# Design review: a minibinder for bacteriophage lambda head decoration protein D

The target was a protein annotated as bacteriophage lambda head decoration protein D, from Firmicutes bacterium ADurb.Bin193; the sequence may represent a single domain.

Target sequence: MAAGTWTFTNTGRTSLIDGTFDIDGDTWKMALFLSTSNLGASSTTFAGVTNEHAAANGYSAGGIAITLTLAGTTTVTVDISSDPVWTASGGSIVARFAAIYEVAGNVLCYALLDDTPADVTATDGNTLTVAANASGVFTLA

The site considered here consisted mostly of loops, with a few strand and helix residues, and mixed aromatic, small and charged side chains.

Starting minibinder, 63 residues: LTEKEAKELMKMVRKEGFPPKILAYMEEMAKRAIEQGASYEATRKDFLQNMAELKEALKKKAA

Co-folded model of the target and the binder:
């Protein structure tokens, strides 16, 4: 499947600049959201985003912890050190969006899981992996 | 997850001495688990994992 690019929320950009986010020191998670979610550029806190995937079928509320890393000097790349994987169990995991957020804080960015767009489904026993692209989550140059 | 079970899980979380911001986050996760009908055992496992990760992150910042 062809995932969309990571898009910053407006608050995510501010939080990168004003010291709210500590990319390699804060606690980060990735969560999955249904097509009916209000997730978008105007999202602020994770708590305010609606229609997270149900805590069922192998998905846990709040999603999966990830580690964001910094690499480079002239161009700094923010990447996910180990791609999150959900294993569907007892039913399917079906989602439209992924979001990266600081635990108890703001959404950094979000992406379509399939940029057609379409829902992505992992059927019972199968996995859903969200991989950062070759340029990581984002760069700063 | 029932409200009674969520209260028991949050009692466990509150014993760990987390900052209020983290407690509010865990409360929201419990609320979502109730709304979605998650099992107690799955939620408890997730909460234990979350608490372990949060303790480690707080230790790094204190060091």
């Amino acid at each position: 499947m062809a995932a969309g690019t990571w898009t910053f929320t407006n608050t995510g950009r501010t939080s990168l600049i004003d010291g709210t986010f500590d990319i390699d020191g804060d606690t980060w998670k990735m969560a999955l959201f249904l097509s009916t979610s209000n997730l978008g550029a105007s999202s602020t806190t994770f708590a305010g985003v609606t229609n997270e995937h149900a805590a069922a079928n192998g998905y846990s509320a709040g999603g999966i912890a990830i580690t964001l890393t910094l690499a480079g000097t002239t161009t700094v790349t923010v990447d996910i050190s180990s791609d999150p994987v959900w294993t569907a169990s007892g039913g399917s995991i079906v989602a439209r969006f992924a979001a990266i957020y600081e635990v108890a804080g703001n959404v950094l960015c979000y992406a379509l899981l399939d940029d057609t767009p379409a829902d992505v489904t992992a059927t019972d026993g199968n996995t859903l992996t969200v991989a950062a692209n070759a340029s990581g989550v984002f760069t700063l140059a | 997850l029932t409200e009674k079970e969520a209260k028991e899980l949050m009692k466990m979380v509150r014993k760990e001495g987390f900052p209020p911001k983290i407690l509010a986050y865990m409360e929201e996760m419990a609320k979502r688990a109730i709304e979605q009908g998650a099992s107690y055992e799955a939620t408890r496992k997730d909460f234990l994992q979350n608490m372990a990760e949060l303790k480690e992150a707080l230790k790094k910042k204190a060091a």

Nothing was measured in a laboratory: structures and outcomes alike were computed. Each variant was compared with the baseline, the best design up to that point. The first baseline, the starting design, could not be placed reliably on the target.

## 1. Ile22Val + Met29Arg

The Ile22Val + Met29Arg variant was predicted to bind less tightly than the baseline. Both mutations lay in binder helix 2, one trimming a hydrophobic side chain and the other adding a charge. Neither design had a dependable pose, so contacts could not explain the decline.

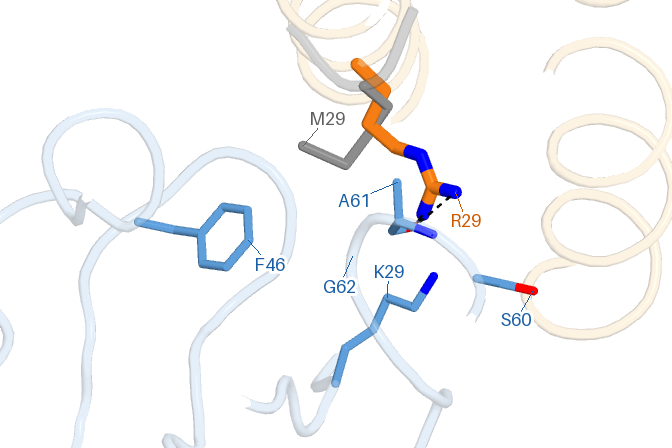
Met29Arg, with the old side chain gray and the new one orange, near target Phe46, Ala61 and Gly62 in blue. Here and below, any dashes link polar atoms that lie close in one sampled model; some don't hold up in repeat predictions, and the text doesn't count them.

## 2. Ala38Lys + Asp46Glu

In the modelled complex, Ala38Lys + Asp46Glu was an affinity-reducing change. It put a positive charge in the binder's loop and lengthened an acidic side chain in helix 3. The placement stayed uncertain, leaving the cause unknown.

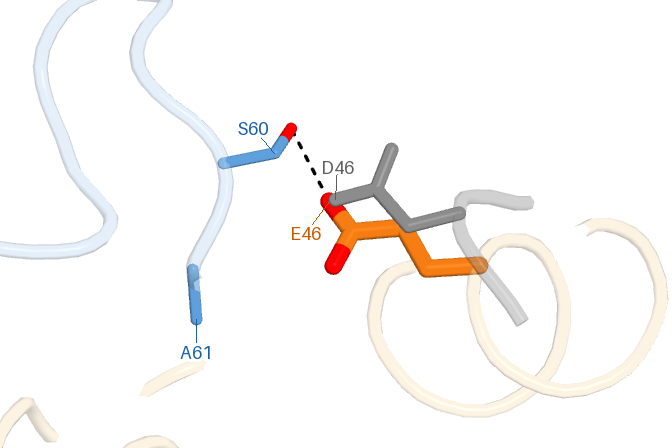
Asp46Glu near target Ser60 and Ala61.

## 3. Lys21Gln + Leu54Lys

The binding prediction for Lys21Gln + Leu54Lys was a loss. Helix 2 gave up a charge, while helix 3 gained one in place of a hydrophobic side chain. Again there was no trustworthy interface to interpret.

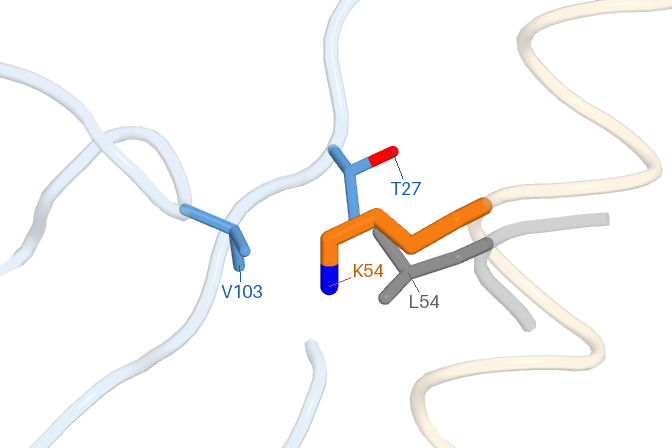
Leu54Lys near target Thr27 and Val103.

## 4. Lys21Ile + Met29Val + Asp46Asn

The Lys21Ile + Met29Val + Asp46Asn variant was expected to bind about as tightly as the baseline. Removing two charges and shortening residue 29 did not settle the pose, and the starting design was retained.

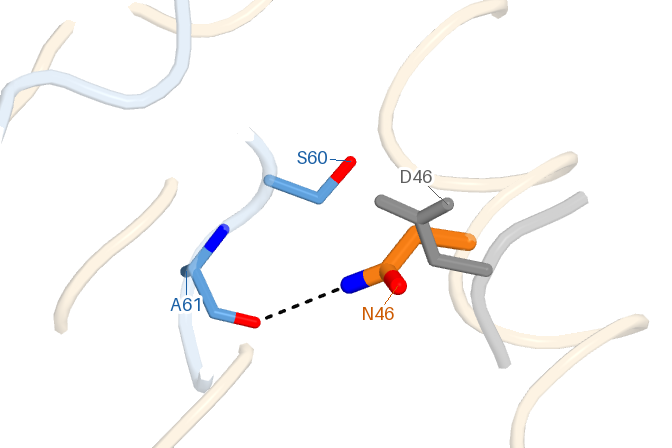
Asp46Asn near target Ser60 and Ala61.

## 5. Ala24Ile + Met29Phe

As computed, Ala24Ile + Met29Phe was a strongly affinity-enhancing change, and it became the baseline. The binder now took a defined position, with its Phe29 against target Phe46, Ala61 and Gly62, while Ile24 made no consistent contact. A rigid ring plausibly suited this patch, where small residues leave room beside an aromatic one. Ile24 may have helped indirectly, however, and the mutations were not tested separately.

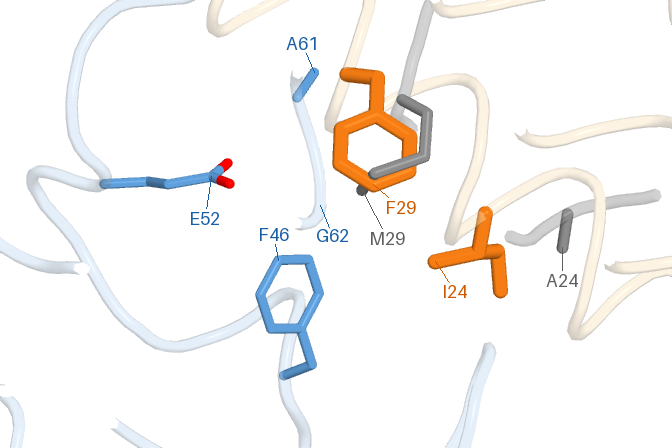
Met29Phe and Ala24Ile, with target Phe46, Glu52, Ala61 and Gly62.

## 6. Ala38Met + Gln49Asn

The predicted binding effect of Ala38Met + Gln49Asn was a large loss. In the loop, Met38 rested on target Ala55, which alanine had only grazed; binder residue 49 had no stable contact in either form. Elsewhere, binder Arg32 lost its hydrogen bond to the target Phe46 backbone and its packing with Phe46 and Glu52. That disturbance may have outweighed the added loop contact.

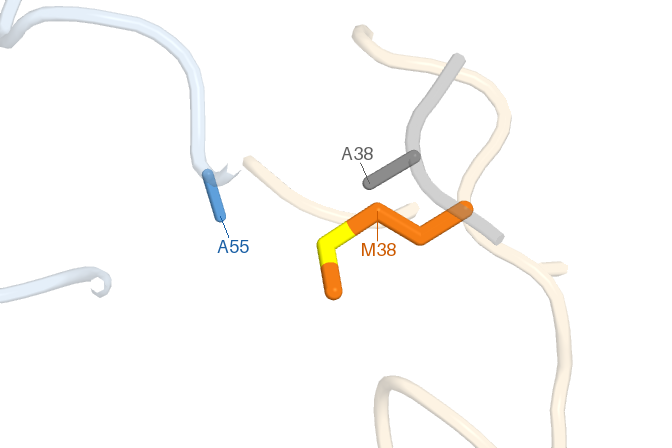
Ala38Met beside target Ala55.

## 7. Tyr25Val + Glu28Gln + Ala42Val

The Tyr25Val + Glu28Gln + Ala42Val variant was predicted to bind far less tightly, and its pose became uncertain. Binder Tyr25 had nestled among target Phe46, Tyr101, Val103 and Ala104, hydrogen-bonding to Tyr101. Glu28 had leaned on target Ala47, and Ala42 had brushed target Ala55. Valine lacks tyrosine's reach and hydroxyl, making that mutation the likeliest cause, though not an isolated one.

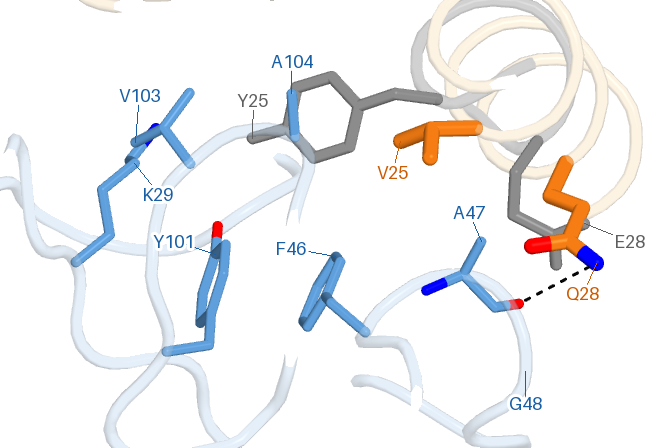
Tyr25Val and Glu28Gln, with target Phe46, Ala47, Tyr101, Val103 and Ala104.

## 8. Lys21Asn + Ile22Val

In the modelled complex, Lys21Asn + Ile22Val enhanced affinity, and both mutations were carried forward. Binder Lys21 had only skimmed target Ala104 and Gly105, whereas Asn21 hydrogen-bonded to the Ala104 backbone. Residue 22 stayed in marginal contact with target Ala104. A short amide pairs well with exposed loop backbone, which may explain the gain, although Val22 could have contributed.

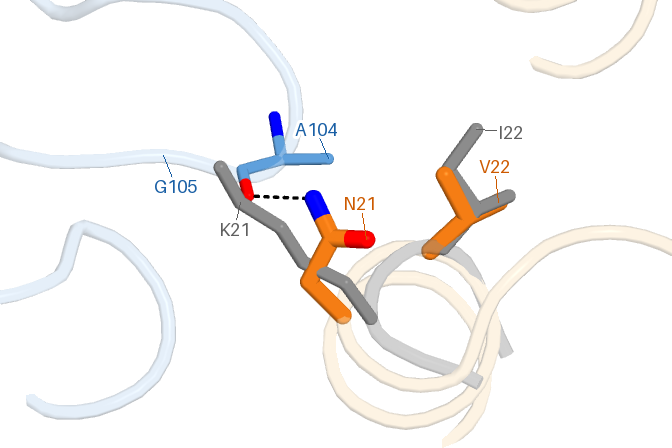
Lys21Asn and Ile22Val near target Ala104 and Gly105.

## 9. Gln36Asn + Ala38Val + Ala42Thr

The binding prediction for Gln36Asn + Ala38Val + Ala42Thr was a gain, and all three entered the baseline. Asn36 kept glutamine's packing against target Ala54 but lost its hydrogen bond to the Ala55 backbone. Binder residues 38 and 42 had lacked steady contacts in the preceding baseline; now Val38 sat against target Ala55 and Thr42 lightly touched it. The added nonpolar contact may have repaid the lost bond.

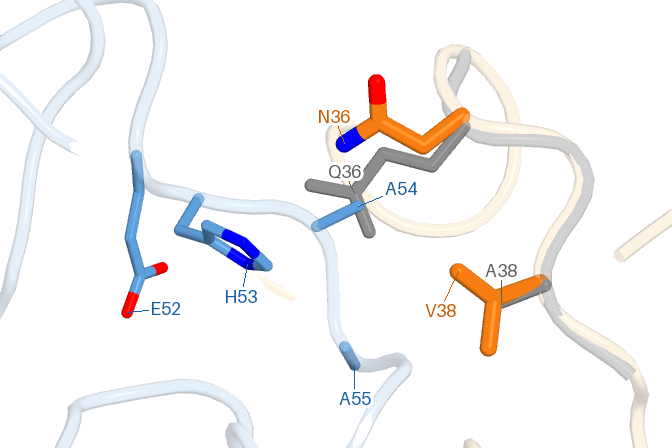
Gln36Asn and Ala38Val near target Ala54 and Ala55.

## 10. Ile24Tyr + Arg32His

The Ile24Tyr + Arg32His variant was expected to bind much more weakly, and it could not be placed reliably. Ile24 had merely grazed target Ala47. Arg32 had hydrogen-bonded to the backbones of target Phe46, Ala47 and Val49, packed against Phe46 and Glu52, and formed a salt bridge with Glu52. Histidine, shorter and mostly neutral, probably could not sustain this network, though the bulky Tyr24 may also have interfered.

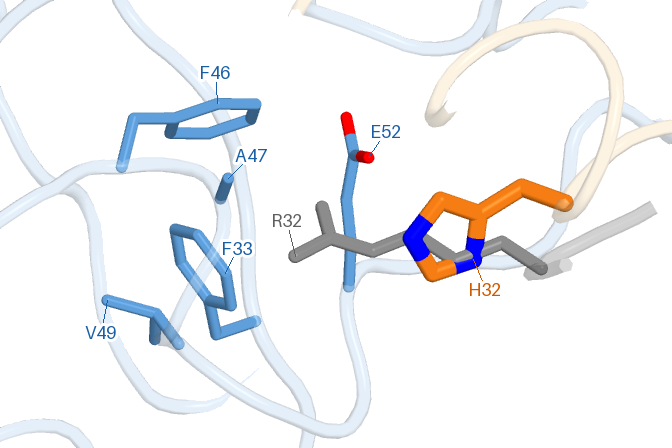
Arg32His with target Phe46, Ala47, Val49 and Glu52.

## 11. Asp46Pro + Lys61His

As computed, Asp46Pro + Lys61His sharply reduced affinity and left no dependable pose. Binder Asp46 had lain against target Ser60 and Ala61, hydrogen-bonding to the latter's backbone, while binder Lys61 had formed salt bridges with target Asp26 and Glu102. Proline may have distorted helix 3, and histidine would be a poor partner for the two acids.

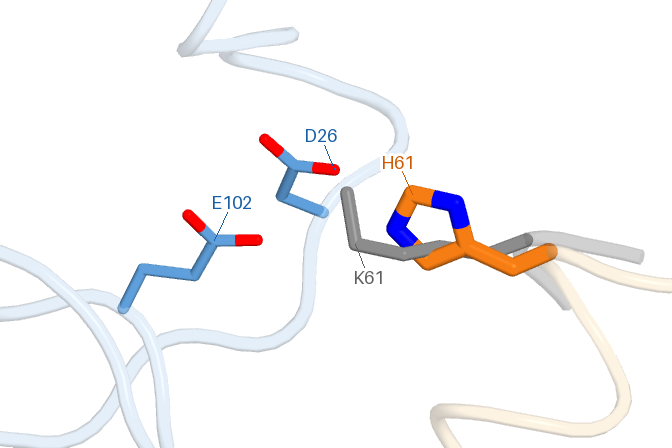
Lys61His laid onto the earlier design's pose, with target Asp26 and Glu102.

## 12. Glu28Ile + Asp46Ser + Glu53Trp

The predicted binding effect of Glu28Ile + Asp46Ser + Glu53Trp was a large loss. Ile28 preserved the contact with target Ala47. Trp53 spread over target Thr27, Lys29, Ala65 and Val103 but gave up glutamate's salt bridge to Lys29. Ser46 scarcely reached target Ala61, whose backbone lost its hydrogen bonds with binder residues 46 and 50, and binder Leu54 no longer packed against target Val103. Extra hydrophobic surface apparently did not replace these interactions.

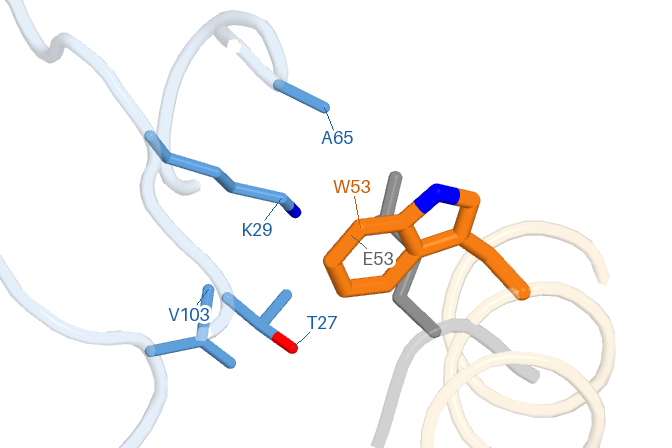
Glu53Trp with target Thr27, Lys29, Ala65 and Val103.

## 13. Asp46Gln + Lys60Ser

The Asp46Gln + Lys60Ser variant was predicted to bind far less tightly than the baseline. Gln46 only brushed target Ala55, Tyr59, Ser60 and Ala61, and the hydrogen bonds from binder residues 46 and 50 to the Ala61 backbone disappeared again. Ser60 in the binder shed only lysine's faint contacts with target Gly25 and Thr27. Losing the short, charged aspartate therefore seemed the more probable cause.

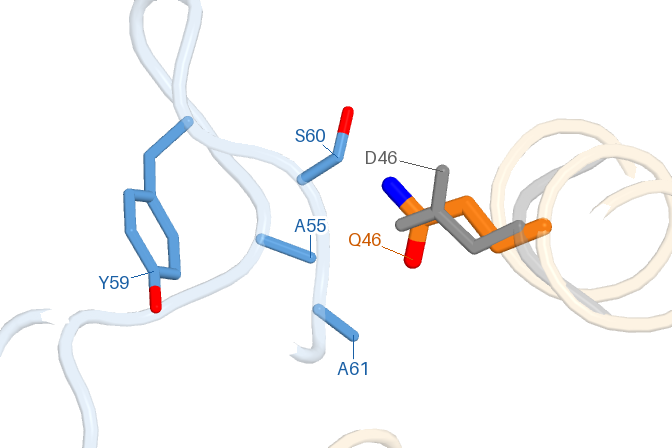
Asp46Gln with target Ala55, Tyr59, Ser60 and Ala61.

## 14. Phe29Leu + Leu54Ala

In the modelled complex, Phe29Leu + Leu54Ala was roughly affinity-neutral, and it was not adopted. Leu29 still covered target Phe46 and Ala61, though not Gly62. Ala54 hardly reached target Val103, and binder Tyr25 lost its packing there. In possible compensation, binder Val22, Glu53 and Ala57 gained packing against target Ala104, Lys29 and Val103, respectively. An aromatic ring at position 29 thus appeared dispensable in this setting.

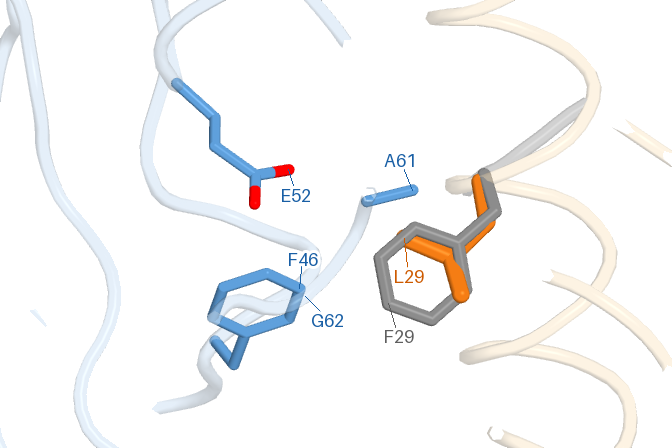
Phe29Leu with target Phe46, Ala61 and Gly62.

## 15. Glu28Asp + Ala57Leu + Lys61Val

The binding prediction for Glu28Asp + Ala57Leu + Lys61Val was a large loss, with no reliable placement. Glu28 had rested on target Ala47, and Ala57 on target Thr27. Valine could not reproduce binder Lys61's salt bridges to target Asp26 and Glu102, but crowding by Leu57 or the shorter reach of Asp28 might also have mattered.

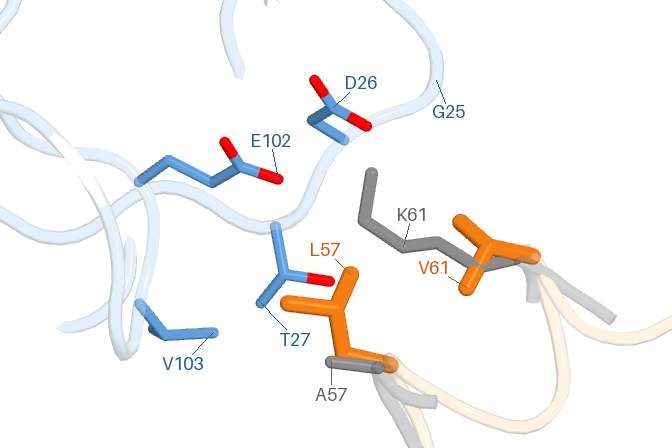
Ala57Leu and Lys61Val laid onto the earlier design's pose, with target Asp26, Thr27 and Glu102.

## 16. Asn21Glu + Phe29Met

The Asn21Glu + Phe29Met variant was expected to bind much less tightly. Glu21 only grazed target Ala104, losing asparagine's backbone hydrogen bond. Met29 contacted target Phe46 and Ala61 but not Gly62, while binder Asp46 lost its packing and hydrogen bond at target Ser60 and Ala61. Leucine had also missed Gly62 with little overall effect, so the lost hydrogen bonds, perhaps with methionine's flexibility, offered a better explanation.

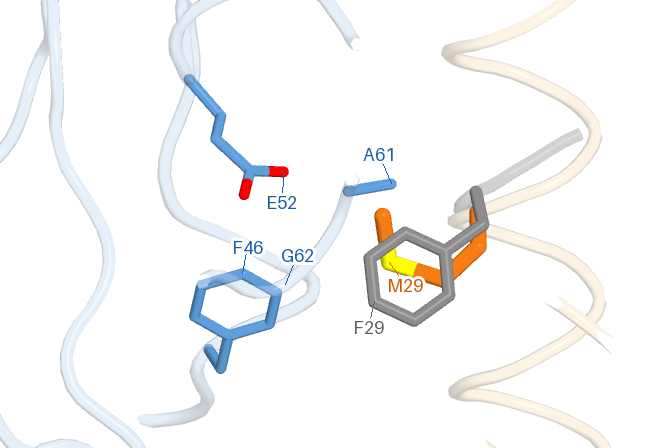
Phe29Met with target Phe46, Ala61 and Gly62.

## 17. Tyr25Phe + Glu53Thr

As computed, Tyr25Phe + Glu53Thr was an affinity-reducing change. Phe25 retained tyrosine's packing partners but could not hydrogen-bond to target Tyr101. Thr53 exchanged the salt bridge with target Lys29 for packing against Val103. Either polar loss could have been responsible; keeping the ring may explain why the decline was milder than in variant 7.

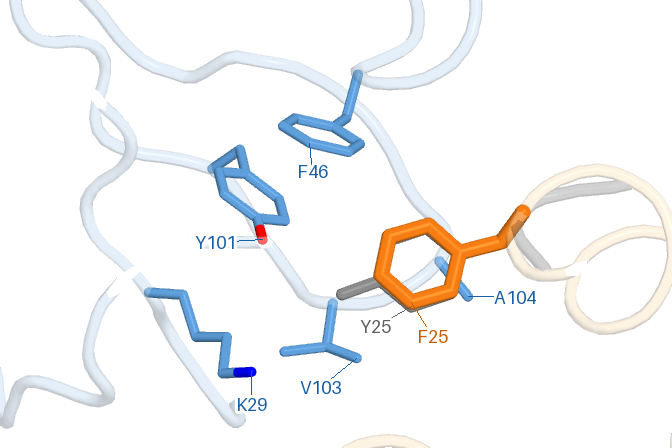
Tyr25Phe with target Phe46, Tyr101, Val103 and Ala104.

## 18. Tyr25Asn + Glu53Asp + Lys61Phe

The predicted binding effect of Tyr25Asn + Glu53Asp + Lys61Phe was a large loss, and the pose became unreliable. The mutations removed the ring beside target Phe46 and Tyr101, shortened the acid paired with target Lys29, and eliminated the charge facing target Asp26 and Glu102. Both helices were probably affected, but the contributions could not be separated.

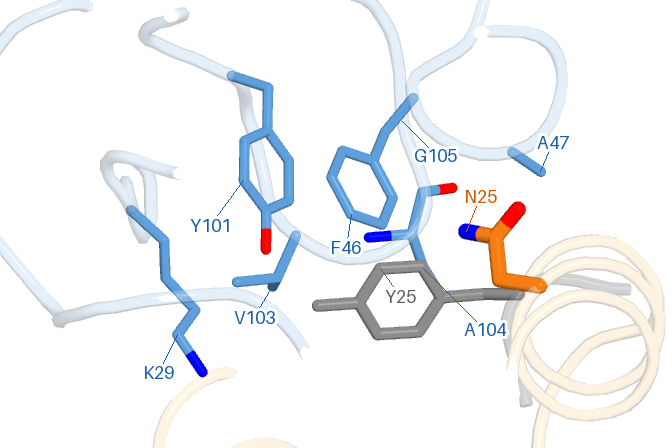
Tyr25Asn laid onto the earlier design's pose, with target Phe46, Tyr101, Val103 and Ala104.

## The final design and what the target wants

The best design was variant 9, carrying Lys21Asn + Ile22Val + Ala24Ile + Met29Phe + Gln36Asn + Ala38Val + Ala42Thr. It had a confidently modelled interface and was predicted to bind far better than the start.

Final sequence: LTEKEAKELMKMVRKEGFPPNVLIYMEEFAKRAIENGVSYETTRKDFLQNMAELKEALKKKAA

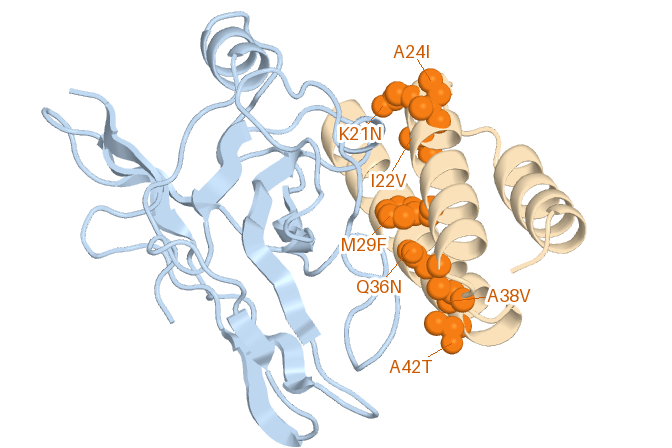
The whole final complex, with the target pale blue, the binder pale orange and side chains that differ from the start as orange spheres.

Because every variant combined mutations, preferences at single positions remained inferences. On binder helix 2, the predictions favored tyrosine at 25, for packing and a hydrogen bond to target Tyr101, and phenylalanine, or possibly leucine, at 29 against target Phe46 and Ala61. They also favored arginine at 32 for the target backbone and Glu52, and asparagine at 21 for the target Ala104 backbone. Around the binder's loop, compact Asn36 and Val38 suited target Ala54 and Ala55.

On helix 3, the favored pattern was largely polar: Asp46 and Asn50 bonded to the target Ala61 backbone, Asn50 and Glu53 engaged target Lys29, and Lys61 paired with target Asp26 and Glu102. Binder Glu28, Leu54 and Ala57 added packing against target Ala47, Val103 and Thr27, respectively.

Once this interface had formed, the predictions disfavored every variant that replaced binder Tyr25, Arg32, Asp46, Glu53 or Lys61, as well as those with methionine at 29 or 38. They favored keeping the hydrogen bonds and salt bridges around the hydrophobic centre over trading them for bulkier nonpolar side chains.